# An antibody Fv against a helical face of prephenate dehydrogenase

A helical surface that mixes charged, aromatic and aliphatic side chains poses a chemical problem: a binder must cover the greasy patches while giving partners to the polar groups it strips of water. The target here is such a surface on prephenate dehydrogenase from Alteromonadaceae, possibly a single domain of the enzyme. All structures and binding outcomes below are computed predictions, with no affinity measurements behind them.

Target sequence: MDKTKLIEQIQENLKDIYHKAIDADTVIQQQQEQGKAKYTELFKDSLFKAKDRQFLPYVEELASDLVLLQESQDDEHFVTQLKVMVAKLEQIHGLLANFKQLTR

Starting Fv: VH: QVHLVQSGAEVKKPGASVKVSCKASGYTFTDYYMHWVRQAPGQRLEWMGWINPDSGAARYSQKFQDRVTITRDTSASTAYMELSSLRSEDTAVYYCALFNPVRIDLKNSIWGQGTMVTVSS VL: DIVMTQSPDSLAVSLGERATINCKSSQNLLNVIYGKNALAWYQQKPGQPPKLLFYWASKRASGVPDRFSGSGSGTDFTLTISSLQAEDVAVYYCHQYNGRSSTFGGGTKVEIK

The predicted pose of the binder on its target:
């Protein structure tokens, strides 16, 4: 298993969702200022410890998770953390795509 | 190759509004945020805000939030900055710019030529 | 908003001597997604738009001479000109772009002594 290559792939994915999250959060803030913030239901039942009405805190949680993954010395722990991170990444991509459709 | 061309100089009276345009060419307009920065004579650079041309979402600095509106026309590859309730201290050169954005990895910044806006009675 | 404080406001340096410009931010500029400090340096000559010198604190922009260097991390950053040339007379700005906004420092005017 090439841990360095996997970490690089996760890092690139994380940069992509970071920029999408900044854009989405700007739309959410704009809607909240107009008194029409209906998007917070999107964040229920997440795999994340974060509980927020914006996307960026969730992306920041993944960044912290990546630091821990990079520090893992044990292959079994690494694989376990990797599986959780992949599931979180899949979920946040889905949430961002759904949000973009709702706000088109 | 990448160019940002701004509308010409303007002279306005206090209380009026100004709308400066910034036409982009040489790249895909919707791929990069467009920023607006101003500079009064002899003064520091002041960031005013940005727009994502793809979504139309815009963010403003706290100083200008109540008076600035940034928009775009994607069919014309053009961004606009409108500043309302003009005062004499709004006399400045106004720039549109593509910064080295966090995602885009531009190795240089690209700036428009600047638009002088003069506010006088 | 993140406040950017530059020092000194102006600096007079003899040709060939070292010029040092400091920039301090009110918040840590480490971008946790990129693992890099979201700080840039610009050079501006009279009547011209700013020219990018460095981004990510120390990464050199295209065409910037080797005598320029950018360093620092967290809240404290430095632009250094190791051997000042006549064409380096300008105002220098630091610029933060961490997150959703950006802020310029107040500028440092560099002159020949």
């Amino acid at each position: 298993m090439d841990k360095t290559k996997l970490i690089e792939q996760i890092q690139e994915n994380l940069k992509d969702i970071y920029h999408k999250a900044i854009d989405a959060d700007t739309v959410i803030q704009q809607q909240q200022e107009q008194g029409k913030a209906k998007y917070t239901e999107l964040f229920k039942d997440s795999l994340f410890k974060a509980k927020d009405r914006q996307f960026l805190p969730y992306v920041e949680e993944l960044a912290s998770d990546l630091v821990l993954l990079q520090e893992s010395q044990d292959d079994e722990h690494f694989v376990t953390q990797l599986k959780v991170m992949v599931a979180k990444l899949e979920q946040i991509h889905g949430l961002l795509a759904n949000f973009k459709q709702l706000t088109r | 190759q990448v160019h940002l061309v701004q509308s010409g100089a303007e002279v306005k009276k206090p209380g009026a509004s100004v709308k400066v345009s910034c036409k982009a060419s040489g790249y895909t307009f919707t791929d990069y945020y467009m920023h607006w920065v101003r500079q009064a004579p002899g003064q520091r650079l002041e960031w005013m805000g940005w727009i994502n041309p793809d979504s139309g979402a815009a963010r403003y600095s706290q100083k200008f939030q109540d008076r600035v509106t940034i928009t775009r026309d994607t069919s014309a590859s053009t961004a606009y900055m409108e500043l309302s309730s003009l005062r004499s201290e709004d006399t400045a050169v106004y720039y549109c710019a593509l910064f080295n954005p966090v995602r885009i990895d531009l190795k240089n910044s690209i700036w428009g030529q600047g638009t002088m806006v003069t506010v006088s009675s | 908003d993140i406040v950017m404080t530059q020092s000194p406001d102006s600096l007079a340096v003899s040709l060939g001597e070292r010029a040092t410009i400091n920039c301090k931010s009110s918040q840590n500029l480490l971008n946790v997604i990129y693992g890099k400090n979201a700080l840039a340096w610009y050079q501006q000559k009279p009547g011209q738009p700013p020219k990018l010198l460095f981004y990510w604190a120390s990464k050199r922009a295209s065409g910037v001479p080797d005598r320029f260097s950018g360093s620092g991390s967290g809240t404290d950053f430095t632009l250094t000109i190791s051997s000042l040339q006549a064409e380096d007379v300008a105002v220098y700005y630091c610029h933060q772009y961490n997150g959703r906004s950006s802020t310029f420092g107040g500028g440092t005017k560099v002159e020949i002594k």

Numbering runs sequentially along each chain and follows no antibody scheme. Binder residues are marked HC (heavy chain) or LC (light chain), and unmarked residues belong to the target. Each step is compared with the parent sequence, meaning the best design up to that point.

## The surface from Tyr18 to Gln30

Step 1 is LC G99L, which is predicted to be detrimental to binding. LC Gly99 in CDR-L3 only grazes Tyr18 and Ile22, whereas leucine packs against both. However, HC Ser55 loses its hydrogen bond to Asp23 and HC Ala57 comes off Thr26, suggesting that the added bulk shifts the Fv. The replacement is dropped.

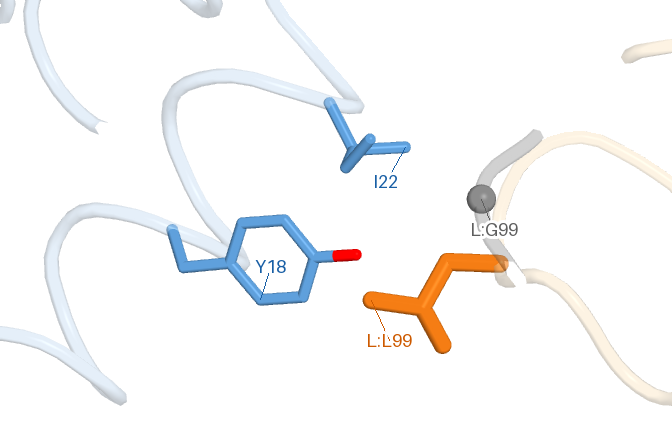
LC G99L beside Tyr18 and Ile22, with the old side chain in gray, the new one in orange and target residues in blue. Here and below, any dashes link polar atoms that lie close in one sampled model; only those that persist from model to model count as bonds in the text.

In step 2, HC A58V yields a binder expected to grip the target less firmly. This CDR-H2 position trades a faint contact with Thr26 for a backbone hydrogen bond to Gln30, and LC Arg100 gains packing on Ile22. The loss of the HC Ser55 bond to Asp23 and the LC Arg100 salt bridge with Asp25 probably outweighs those gains, and alanine stays.

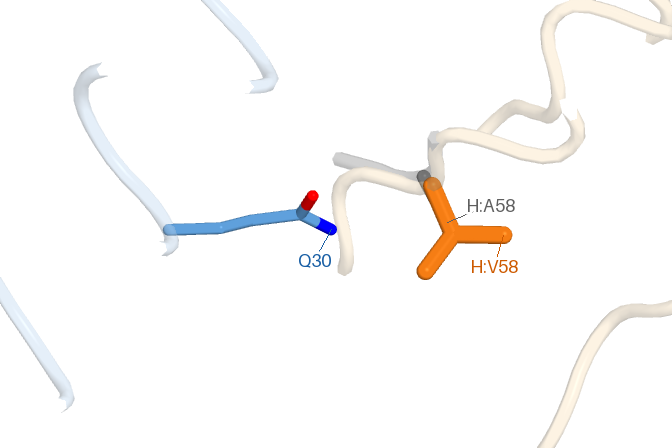
HC A58V near Gln30.

Step 3, HC W50A/A57S with LC N31Y, greatly weakens the predicted interaction and is discarded. In the parent, HC Trp50 and HC Ala57 rest on Thr26, and LC Asn31 hydrogen-bonds to Tyr18. Removing a large ring while crowding a small polar position could disturb both areas, but the variant cannot be placed reliably and no single replacement can be blamed.

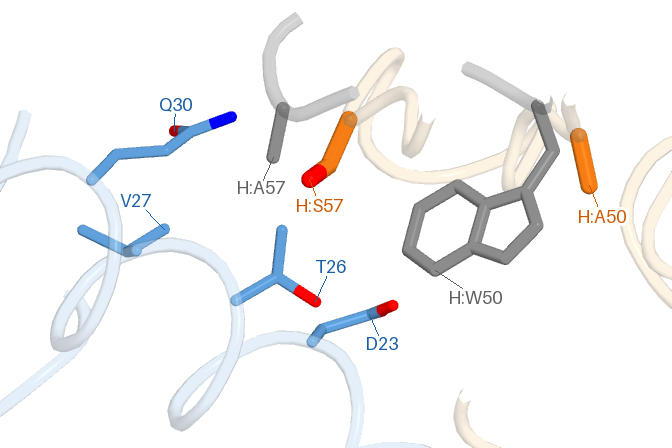
HC W50A/A57S with Asp23, Thr26, Val27 and Gln30.

HC N52Y/R59D/R103T, step 4, is computed to be very unfavorable and is not kept. It alters three hydrogen-bonding residues: HC Asn52 at Asp23, HC Arg59 at Gln29 and HC Arg103, whose backbone meets His19. It also brings negative charge toward an already acidic stretch. No dependable complex emerges to separate these effects.

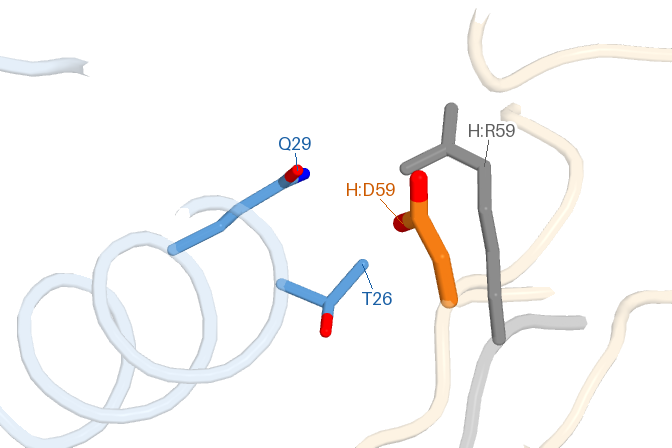
HC R59D beside Thr26 and Gln29.

## CDR-L1 and the polar contacts at His19 and Asp23

When LC I33V is modeled in step 5, the complex is stabilized, and this variant becomes the parent sequence. Valine, one carbon smaller, keeps the packing on Leu14, Lys15 and Tyr18, although a backbone hydrogen bond to Gln11 is absent from this model. It may simply fit more easily; the contacts do not explain the gain.

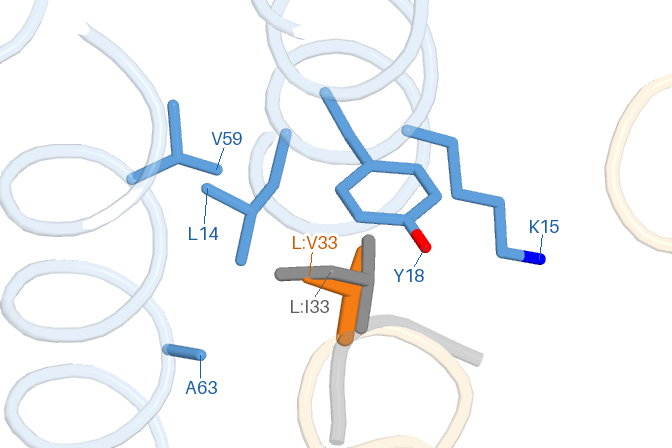
LC I33V among Leu14, Lys15, Tyr18, Val59 and Ala63.

Step 6 tries HC S55D/R59Y with LC Y34W, and predicted binding drops sharply, so the parent stands. HC Ser55 hydrogen-bonds to Asp23, where an aspartate would likely be repelled. HC Arg59 bonds to Thr26 and Gln29, and LC Tyr34 to His19. With all three changed, the binder's position is too uncertain to read new contacts.

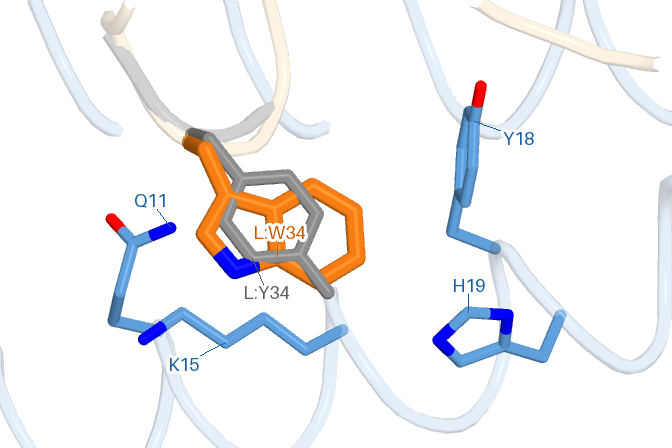
LC Y34W with Gln11, Lys15, Tyr18 and His19.

In step 7, HC Y33F/N52Y/A58Y is predicted to be highly detrimental and is set aside. The parent's HC Tyr33 and HC Asn52 both hydrogen-bond to Asp23, while HC Ala58 just brushes Thr26 and Gln30. Phenylalanine cannot supply that bond and the new tyrosines need room, though without a trustworthy pose these remain possible causes.

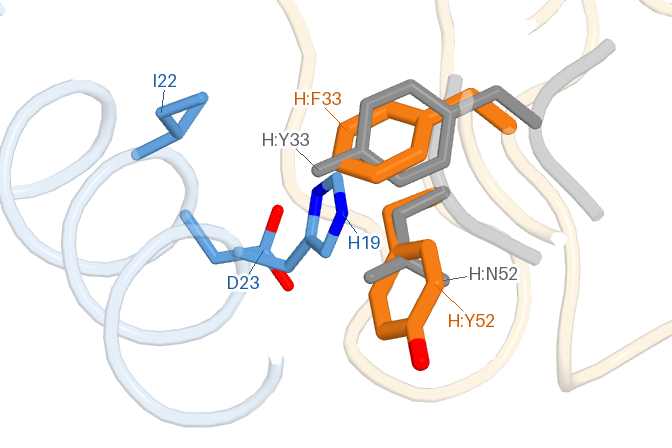
HC Y33F/N52Y laid onto the earlier design's pose, near His19, Ile22 and Asp23.

Step 8, LC Y34F, gives a binder with a looser modeled grip. The ring still packs on Lys15 and Tyr18, but the hydrogen bond to His19 disappears. Only a hydroxyl has been removed, so that bond appears to matter, and tyrosine is retained.

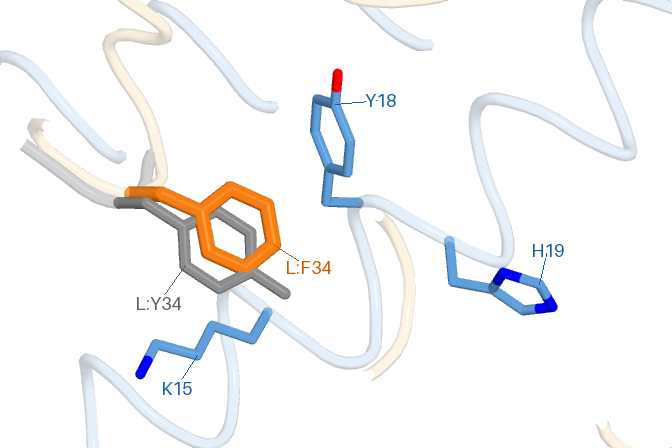
LC Y34F against Lys15, Tyr18 and His19.

## Around Ile22, Asp23 and Thr26

HC Y33R/A57I/R103Y, step 9, strengthens the computed interaction and is carried forward whole. Where HC Tyr33 offers a hydrogen bond to Asp23, arginine forms a salt bridge, packs on Ile22 and bonds to both the side chain and backbone of His19. HC Ile57 covers Asp23, Thr26 and Val27, where alanine scarcely reaches Asp23. HC Tyr103 loses arginine's packing on His19. Charge pairing and better filling are plausible sources of the gain, but neither is tested alone.

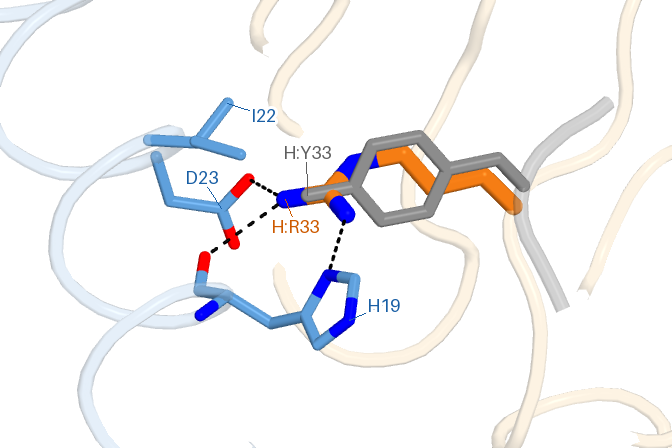
HC Y33R with His19, Ile22 and Asp23.

Step 10, LC V32I/Y34T/G99I, is strongly unfavorable for predicted binding and is rejected. LC Ile32 keeps Glu60 but loses Ala63, and LC Thr34 makes none of tyrosine's contacts, probably because it is too short. LC Ile99 gives up the backbone hydrogen bond that glycine makes to Tyr18 in this parent, gaining only glancing contacts. LC Val33 also lifts off Leu14 and Lys15.

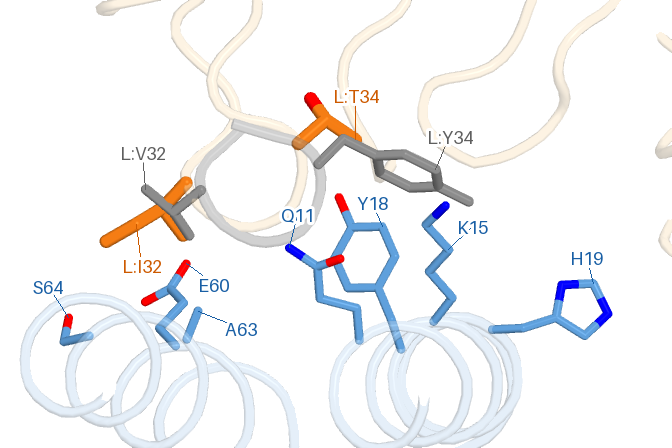
LC V32I/Y34T with Lys15, Tyr18, His19, Glu60 and Ala63.

With HC N52D/I57L and LC G99V in step 11, the modeled complex is greatly destabilized, and the parent is kept. HC Asp52 puts a negative charge beside Asp23 in place of a hydrogen bond, and HC Arg33 loses His19 and Ile22. LC Val99 packs on Ile22 but forfeits the bond to Tyr18, while HC Leu57 keeps isoleucine's contacts. Repulsion is a likely contributor, though it is not isolated.

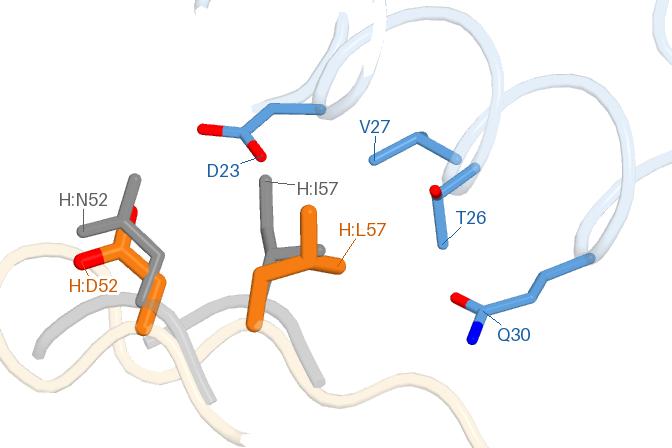
HC N52D/I57L with Asp23, Thr26, Val27 and Gln30.

Step 12 tries HC A58V/R59K with LC Y34F; binding drops in the model, and none is adopted. HC Lys59 stays on Thr26 but lacks arginine's hydrogen bonds to Thr26 and Gln29. LC Phe34 loses the bond to His19, and HC Val58 again gains one to Gln30 through its backbone. Since HC A58V and LC Y34F each fare worse alone, the cost of lysine is unclear.

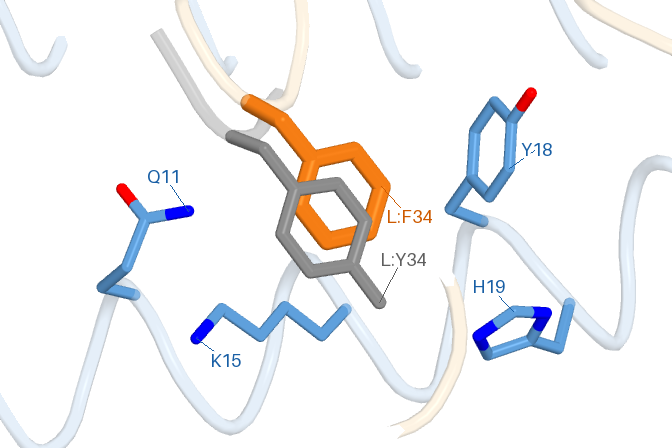
LC Y34F near Gln11, Lys15, Tyr18 and His19.

In step 13, HC W50S with LC N31L/N98F is predicted to be severely detrimental and goes no further. HC Trp50 packs on Ile22 in this parent, LC Asn31 bonds to Tyr18, and LC Asn98 lies at the edge of that ring. Serine would leave a gap and leucine has no polar group to offer, but the variant finds no convincing placement.

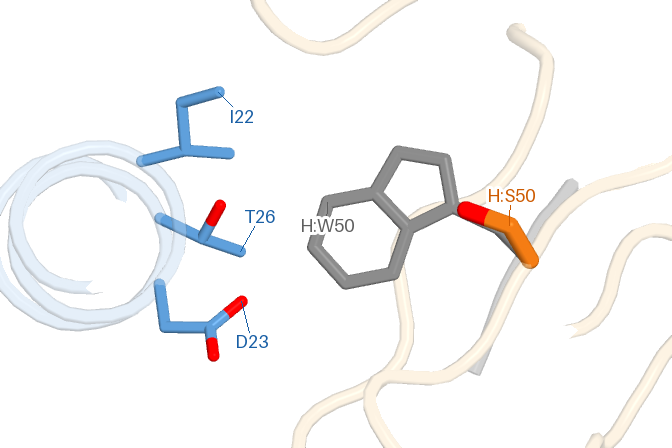
HC W50S with Ile22, Asp23 and Thr26.

## The tip of CDR-L1

Step 14 applies LC Y34F alone to the current parent, and the binder is again expected to hold less firmly. The His19 hydrogen bond is lost, and neighboring LC Val33 no longer packs on Lys15. The hydroxyl thus seems useful in both backgrounds, and it stays.

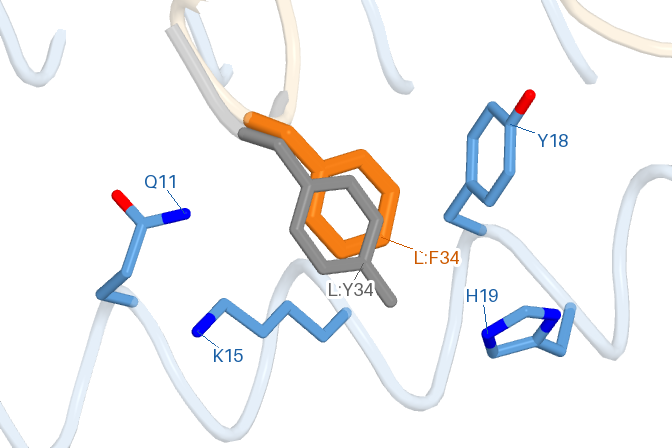
LC Y34F beside Lys15, Tyr18 and His19.

LC V32I, step 15, leaves the predicted interaction essentially unchanged, so the parent keeps valine. Both side chains pack on Glu60 and Ala63, and a new backbone bond from HC Ala58 to Gln30 brings no evident benefit. This result suggests that the large loss in step 10 depends on the other replacements.

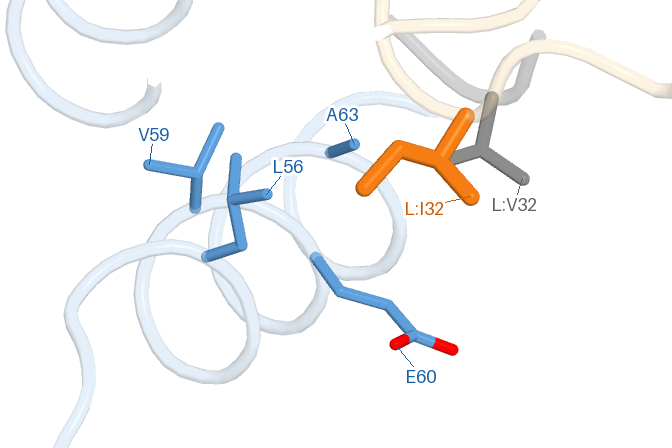
LC V32I with Leu56, Val59, Glu60 and Ala63.

In step 16, LC V33H is computed to be very unfavorable and is dropped. LC Val33 nestles against Leu14, Lys15 and Tyr18, and in this parent its backbone bonds to Gln11. The histidine variant has no credible bound arrangement, perhaps because a larger, polar ring suits this greasy niche poorly.

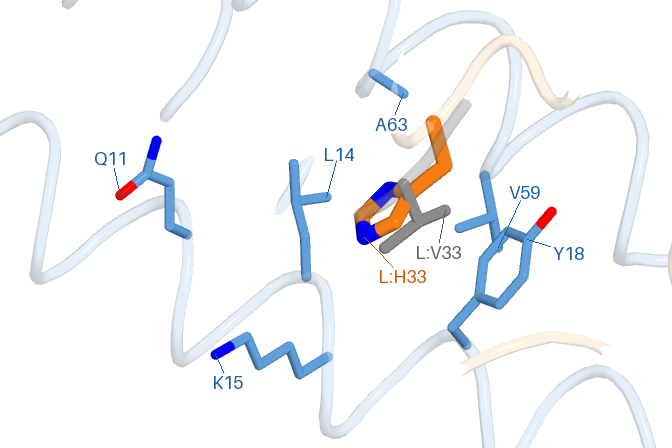
LC V33H among Gln11, Leu14, Lys15, Tyr18, Val59 and Ala63.

## CDR-H3 and the rim of the interface

When HC V102T/I104D and LC G35Q are modeled together in step 17, the complex is stabilized, giving a new parent sequence. None of the old residues holds a steady target contact. HC Thr102 now makes a backbone hydrogen bond to His19, and LC Gln35 packs on Val67. HC Asp104 forms a salt bridge with Lys15, despite lying near the like charge of Glu12.

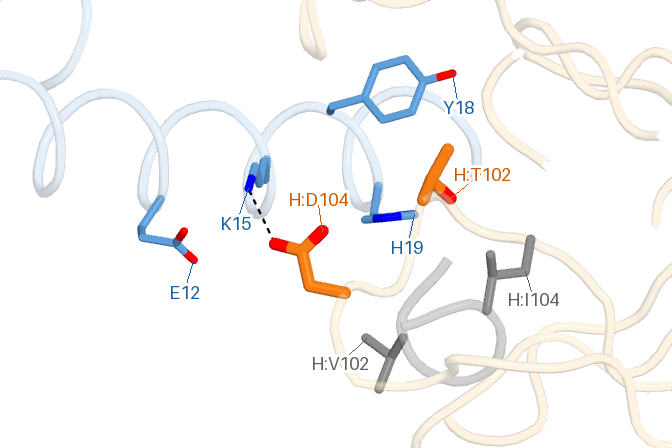
HC V102T/I104D with Glu12, Lys15, Tyr18 and His19, the old binder laid onto the new pose.

Step 18 tries the reversal HC T102V; predicted binding holds about steady, and threonine is kept. Valine loses the backbone bond and only skims His19, while HC Asp104 no longer sits close to Glu12. The gain in step 17 therefore probably comes from HC I104D, LC G35Q or both.

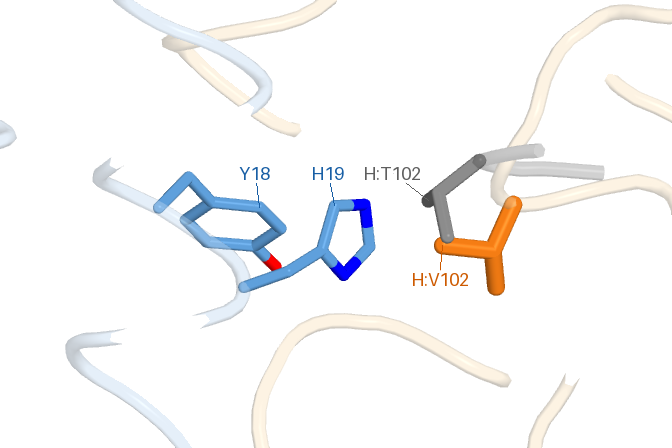
HC T102V beside Tyr18 and His19.

## The whole interface

The best design is that of step 17, carrying HC Y33R/A57I/V102T/R103Y/I104D and LC I33V/G35Q. It is predicted to bind far better than the starting Fv, with a confidently modeled interface in which HC Tyr103 also packs on His19.

Final Fv: VH: QVHLVQSGAEVKKPGASVKVSCKASGYTFTDYRMHWVRQAPGQRLEWMGWINPDSGIARYSQKFQDRVTITRDTSASTAYMELSSLRSEDTAVYYCALFNPTYDDLKNSIWGQGTMVTVSS VL: DIVMTQSPDSLAVSLGERATINCKSSQNLLNVVYQKNALAWYQQKPGQPPKLLFYWASKRASGVPDRFSGSGSGTDFTLTISSLQAEDVAVYYCHQYNGRSSTFGGGTKVEIK

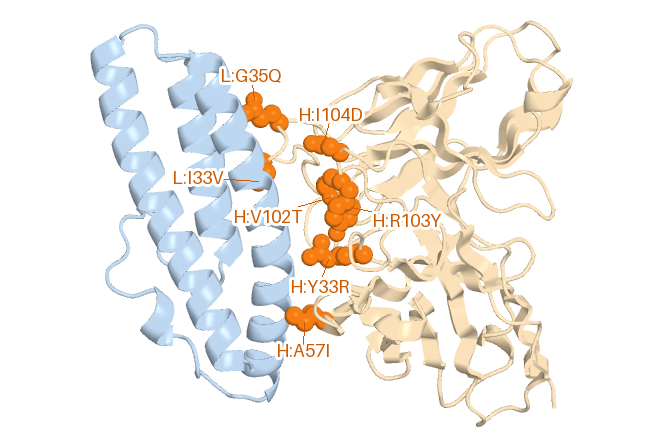
The final complex, with the target in pale blue, the binder in pale orange and side chains that differ from the start as orange spheres.

The predictions favor hydrogen-bond donors and positive charge around Asp23, supplied by HC Arg33, HC Asn52 and HC Ser55. Nearby, HC Trp50 covers Ile22, HC Ile57 fills the surface at Thr26 and Val27, HC Arg59 bonds to Thr26 and Gln29, and LC Arg100 pairs with Asp25.

On the light chain, the best-isolated preferences are a small aliphatic residue at LC 33 against Leu14, Lys15 and Tyr18, and a tyrosine at LC 34 whose hydroxyl reaches His19. LC Asn31 and LC Gly99 provide hydrogen bonds to Tyr18. At the rim, an acid facing Lys15 and a glutamine on Val67 are favored in combination, while LC 32 and HC 102 tolerate the conservative swaps tried.

The models argue against bulk at LC 99 or HC 58, histidine at LC 33 and loss of the LC Tyr34 hydroxyl. Acidic residues beside Asp23 and small residues at HC 50 also look best avoided, although that evidence comes only from combined replacements.